The target is a prealbumin-like fold domain-containing protein from Planctomycetia.

Target sequence: MTQNNSQQYRLIDAEGVELAHADTIAYFKGVAADLKPGRYTIQEVVADSLGHAHEVRNWGSVTHLADGAIVLHEDDPTT

Starting binder: HLVYELEYRESRSLVEAASPAQLNRAALRFAREVAREDAGPGYLDVRVRPLRTYREGDRYVMTFRITYLAIVARPAQ

A model of the two together, with the target as the first chain:
């Protein structure tokens, strides 16, 4: 059986707790709208076919602003 | 003894809101937060540069660039 890796994203809070995971970044707009106002980190995760993470890196953030706006922000890839 | 220099910074974001006015306010507020987190009080000329604006259901969406100048301290040579 050939190994297959999948790319997913996870949303974490300031304490590092996973709040959600998804195949697409856009999914986190809806998730953040249901969370308390704040800035939440999005990490890119590559997992094997058993769901074990192989690689994790920061992609950016989703922010729920106090006035209700949602912002997706991609970190500068050169840092 | 420190010397201060200006460095250009940019990044990309997407904002979603209930109205075009809210998009613009939220984008600028967020851009200032990005600059502040990166450079502390040492930034200037924060700008939001809209790229695309469109509707998604009953919400407005804008993709944009954030640009600013960061003040960076370096040891004198």
């Amino acid at each position: 059986m050939t190994q297959n890796n999948s790319q997913q994203y996870r949303l974490i809070d300031a304490e590092g707790v996973e709040l959600a995971h998804a195949d697409t970044i856009a999914y986190f707009k809806g998730v953040a709208a249901d969370l308390k106002p704040g800035r939440y980190t999005i990490q890119e995760v590559v997992a094997d076919s058993l769901g074990h993470a192989h690689e994790v890196r920061n992609w950016g953030s989703v922010t729920h602003l106090a006035d209700g706006a949602i912002v997706l922000h991609e970190d500068d890839p050169t840092t | 003894h420190l010397v201060y220099e200006l460095e250009y910074r940019e990044s990309r974001s997407l904002v979603e809101a209930a109205s075009p006015a809210q998009l613009n306010r939220a984008a600028l507020r967020f851009a200032r937060e990005v600059a502040r987190e990166d450079a502390g009080p040492g930034y200037l000329d924060v700008r939001v540069r809209p790229l695309r604006t469109y509707r998604e259901g009953d919400r407005y969406v804008m993709t944009f660039r954030i640009t600013y100048l960061a003040i960076v301290a370096r040891p004198a040579q």

All structures and outcomes here are computational predictions, untested by experiment.

## Round 1: E16->K

The mutation E16->K, in the binder's first strand, gives a large predicted loss. In the parent, the best design so far, E16 forms a salt bridge with target K29 and a backbone hydrogen bond with target I70. The mutant cannot be placed reliably on the target, plausibly because the two lysines repel.

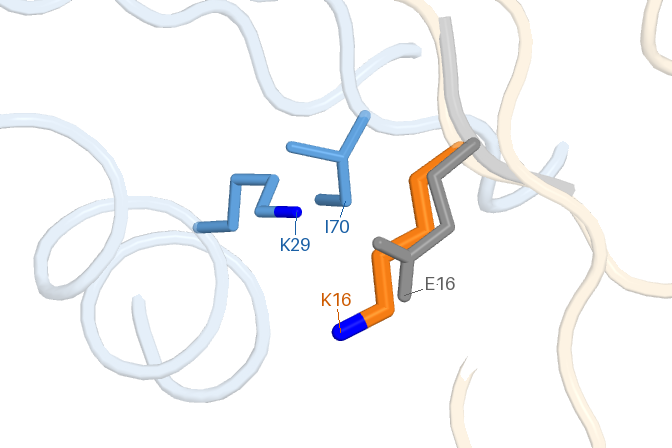
E16->K beside target K29 and I70, with the old side chain gray, the new one orange and target residues blue. Throughout, dashed lines are the polar contacts of just the one model drawn; the text counts only contacts that most of the models share.

## Round 2: E10->A, E16->N, E56->Q

Together, E10->A, E16->N and E56->Q underperform badly in silico. Binder E10 only grazes target D76, but E16 and the second strand's E56 both pair with target K29. Neutralizing both partners of that lysine may be why no dependable binding mode emerges, although no mutation is isolated.

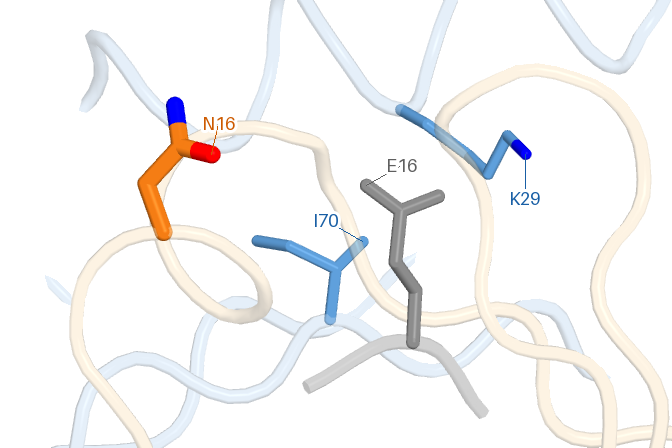
E16->N, laid onto the parent's pose, near target K29 and I70.

## Round 3: S11->L

S11->L, in the first strand, leaves the prediction about level. Serine brushes target H73 and E74, whereas leucine rests against H73 and D76, and binder S13 also settles against H73. The extra contact brings no evident benefit, so the parent stays.

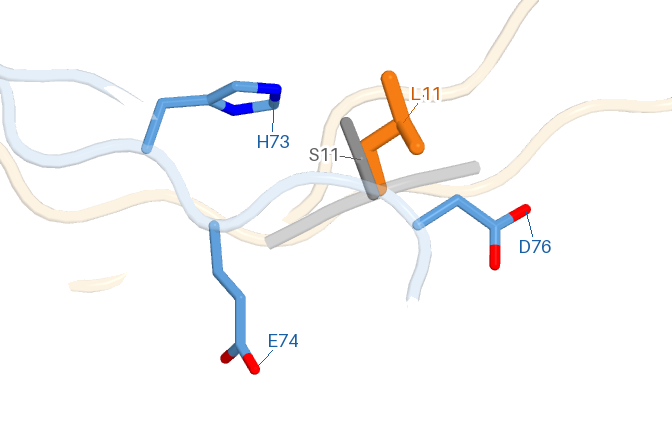
S11->L with target H73, E74 and D76.

## Round 4: L14->M, A26->L, E37->Q

Combining L14->M, A26->L and E37->Q produces a large predicted loss. In the parent, L14 lies against target L72 and pairs with its backbone. On the first helix, A26 skims target L65 and A69, and E37 forms a salt bridge with target R39. The mutant's placement is uncertain; crowding at position 26 or the missing charge could contribute.

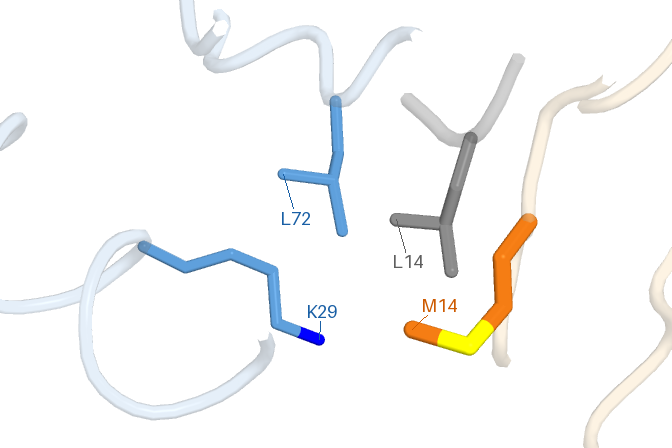
L14->M with target K29 and L72.

## Round 5: S13->G, E16->M, F30->Y

The variant with S13->G, E16->M and F30->Y outperforms the parent in silico and replaces it. Glycine gives up serine's hydrogen bond to target H73. Methionine loses the salt bridge to target K29, but lies along K29 and I70 and keeps the backbone bond to I70. An acid is therefore not essential at position 16.

On the helix, Y30 retains ring contacts with target V71 and H73 and trades those with R39 and T63 for hydrogen bonds to S61 and H73. Binder S11 also gains a hydrogen bond to H73, and binder L14 reaches target K29. No single mutation can take the credit.

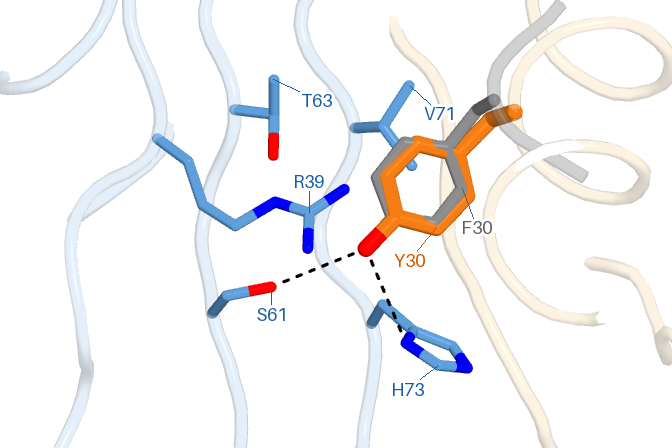
F30->Y among target R39, S61, T63, V71 and H73.

## Round 6: E10->A

Alone, E10->A makes essentially no predicted difference and is not kept. The first strand's faint contact with target D76 disappears, as does a salt bridge between binder R29 and target D67. Neither appears to matter much.

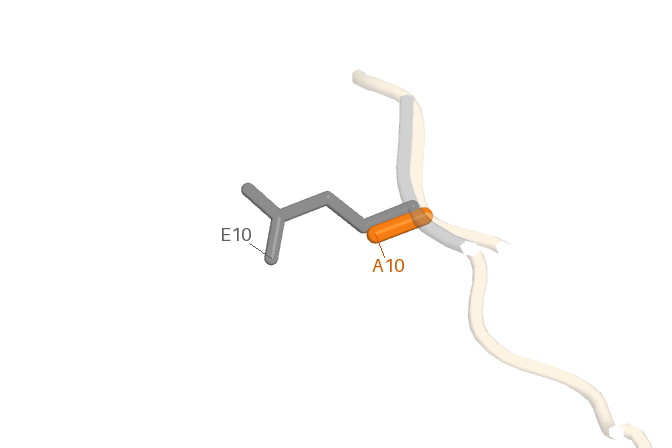
E10->A, with no target residue close enough to draw.

## Round 7: V15->I, Q22->A, Y30->I

With V15->I, Q22->A and Y30->I, the design underperforms in silico. Both isoleucines still touch target V71, but I30 lacks tyrosine's hydrogen bonds to target S61 and H73 and its ring contact with H73. Earlier in the helix, A22 loses glutamine's hydrogen bond to the backbone of target D67. Either loss could underlie the result.

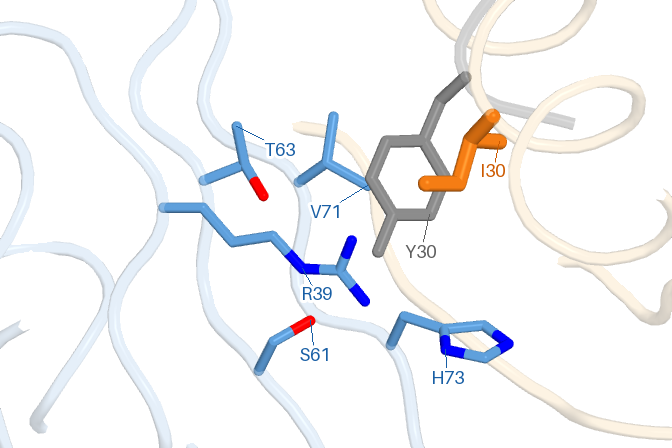
Y30->I among target R39, S61, T63, V71 and H73.

## Round 8: R12->S, A17->Y, E37->D

R12->S, A17->Y and E37->D amount to a predicted loss. Binder S12 keeps the backbone bond to target E74, and D37 keeps the salt bridge to target R39. In the first strand, Y17 extends beyond alanine's contact with target A69 to G68 and D67, hydrogen bonding to the latter's backbone. However, binder Q22 and R59 lose their bonds to that stretch of backbone, which suggests that the ring displaces existing interactions.

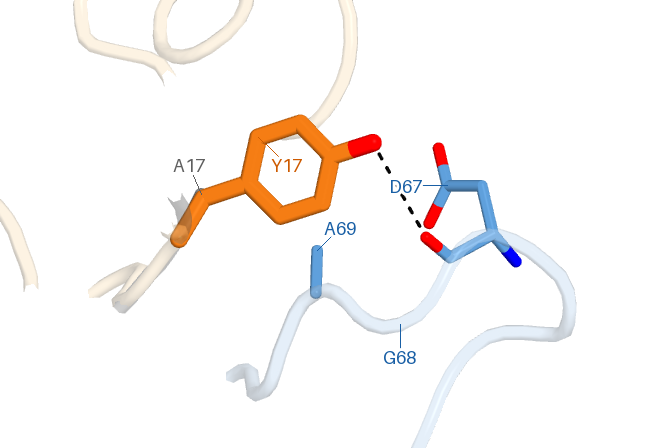
A17->Y with target D67, G68 and A69.

## Round 9: G13->A

G13->A brings a predicted gain, and the mutant becomes the parent. Glycine scarcely meets target L72 and H73, while alanine sits against H73. Binder I66, in the third strand, now touches H73 too, although binder R59 loses its bond to target G68. The methyl group probably fills a small gap and may also steady the strand.

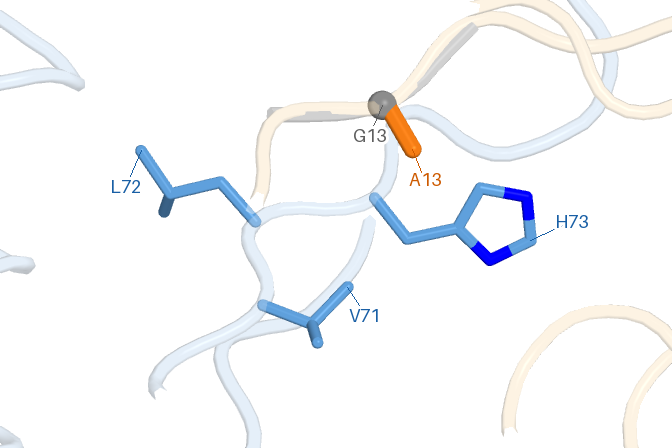
G13->A with target V71, L72 and H73.

## Round 10: M16->A, E37->K, E56->D

The combination of M16->A, E37->K and E56->D underperforms in silico. Binder A16 keeps its backbone bond but loses methionine's side-chain contacts with target K29 and I70. K37 replaces a salt bridge with a like charge beside target R39. Since D56 still pairs with target K29, the other two mutations are the likelier causes.

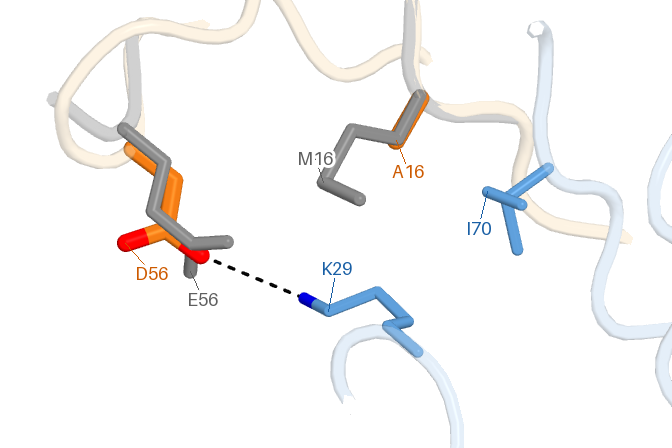
M16->A and E56->D with target K29 and I70.

## Round 11: A13->Q

A13->Q causes a large predicted loss. Glutamine touches target H73 and hydrogen bonds to it, but binder S11 and I66 lose their interactions with that histidine, and the backbone bond from binder R12 to target E74 breaks. The longer side chain seems to pry this end of the interface open.

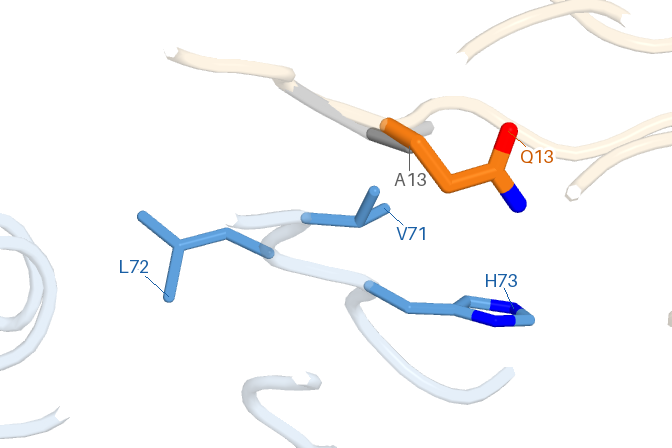
A13->Q with target V71, L72 and H73.

## Round 12: L14->K, M16->Y, E37->Q

Introducing L14->K, M16->Y and E37->Q leads to a predicted loss. Binder Y16 adds a contact with target L72, but K14 gives up leucine's side-chain contacts with target K29 and L72. Q37 reduces the salt bridge with target R39 to a hydrogen bond. Binder R12 and I66 also lose their respective links to target E74 and H73, so the added ring apparently cannot compensate.

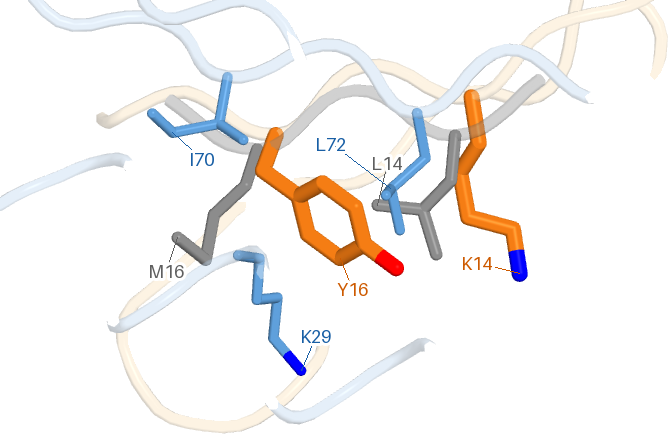
M16->Y and L14->K with target K29, I70 and L72.

## Round 13: S11->L, E37->L, E56->F

A variant carrying S11->L, E37->L and E56->F underperforms severely in silico. It removes the groups that hydrogen bond to target H73 and pair with target R39 and K29, and no convincing complex is modelled. The lost charges are plausible causes, but S11->L cannot be cleared: in round 3, serine had no bond to H73 to lose.

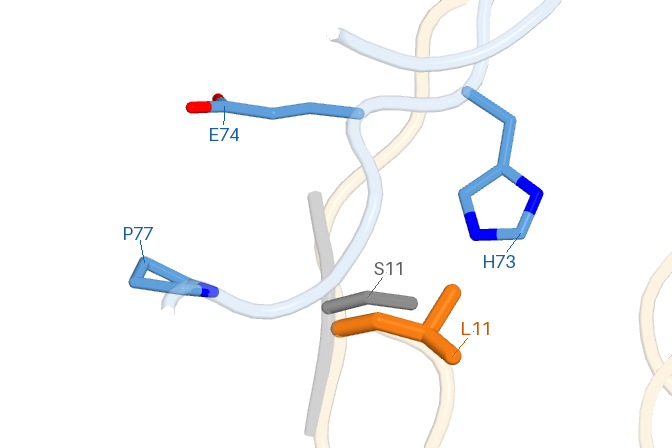
S11->L with target H73, E74 and P77.

## Round 14: R12->K, Q22->G, E37->L

For R12->K, Q22->G and E37->L, the outcome is a predicted loss. Binder K12 preserves the backbone bond to target E74, whereas G22 and L37 let go of target D67 and R39. The cost probably lies in these helix positions, where glycine may also loosen the fold.

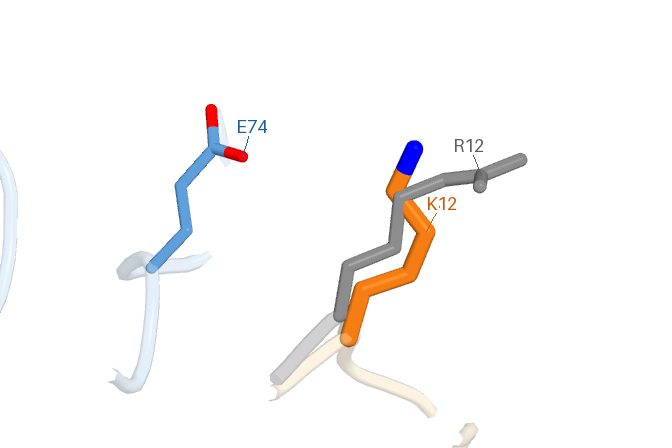
R12->K beside target E74.

## Round 15: V15->W

V15->W underperforms by a wide margin in silico. The parent's valine nestles against target V71, between two binder residues that pair with the target's backbone. The mutant has no trustworthy placement, perhaps because tryptophan is too bulky to let the strands meet.

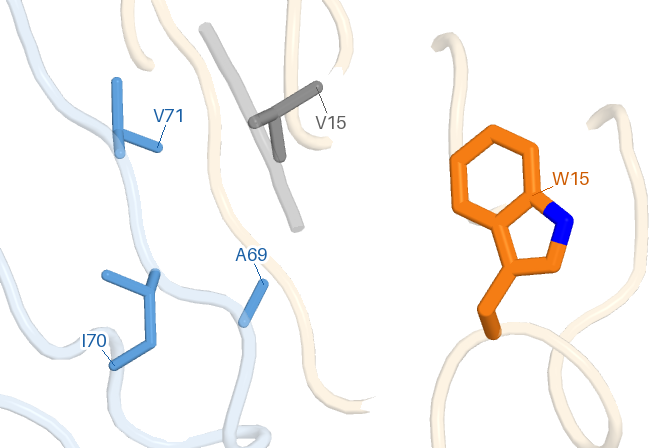
V15->W, laid onto the parent's pose, near target A69, I70 and V71.

## Round 16: Y30->F

The reversion Y30->F is about neutral in silico, and the parent is retained. Phenylalanine loses the hydrogen bonds to target S61 and H73 but contacts T63, V71 and H73, while binder I66 slips away from H73. The hydroxyl thus appears dispensable in this background.

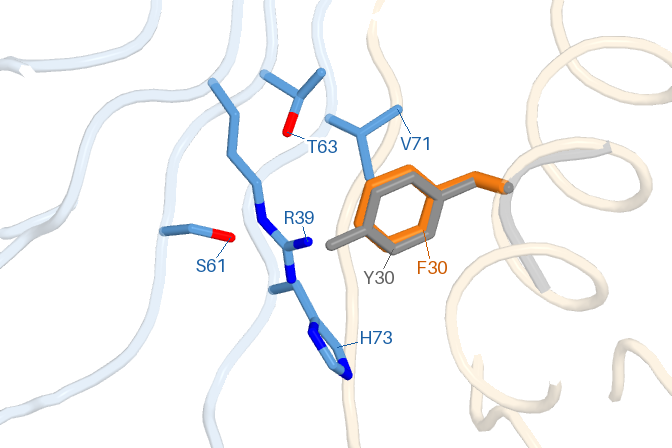
Y30->F among target R39, S61, T63, V71 and H73.

## What the predictions favor

The best design comes from round 9. It carries S13->A, E16->M and F30->Y, far outperforms the starting binder in silico, and has a confidently predicted interface.

Final binder: HLVYELEYRESRALVMAASPAQLNRAALRYAREVAREDAGPGYLDVRVRPLRTYREGDRYVMTFRITYLAIVARPAQ

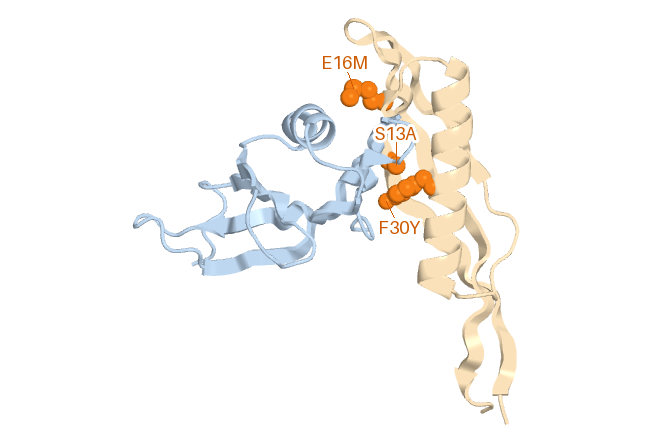
The final complex, with the target pale blue, the binder pale orange and side chains that differ from the start as orange spheres.

The predictions favor a binder strand whose positions 12, 14 and 16 pair with the backbone of target E74, L72 and I70. Along it, they favor alanine at 13 against target H73, a compact hydrophobic residue at 15 against V71, and leucine at 14 and methionine at 16 beside K29.

On the binder's helix, either tyrosine or phenylalanine at 30 covers target V71 and H73. Acids at binder positions 37 and 56, facing target R39 and K29, look worth keeping, as do the hydrogen bonds from binder S11 and Q22. That evidence, like the case for L14 and M16, comes from combined mutations. The changes to avoid are a long side chain at 13, a bulky one at 15, and positive charges facing target K29 or R39.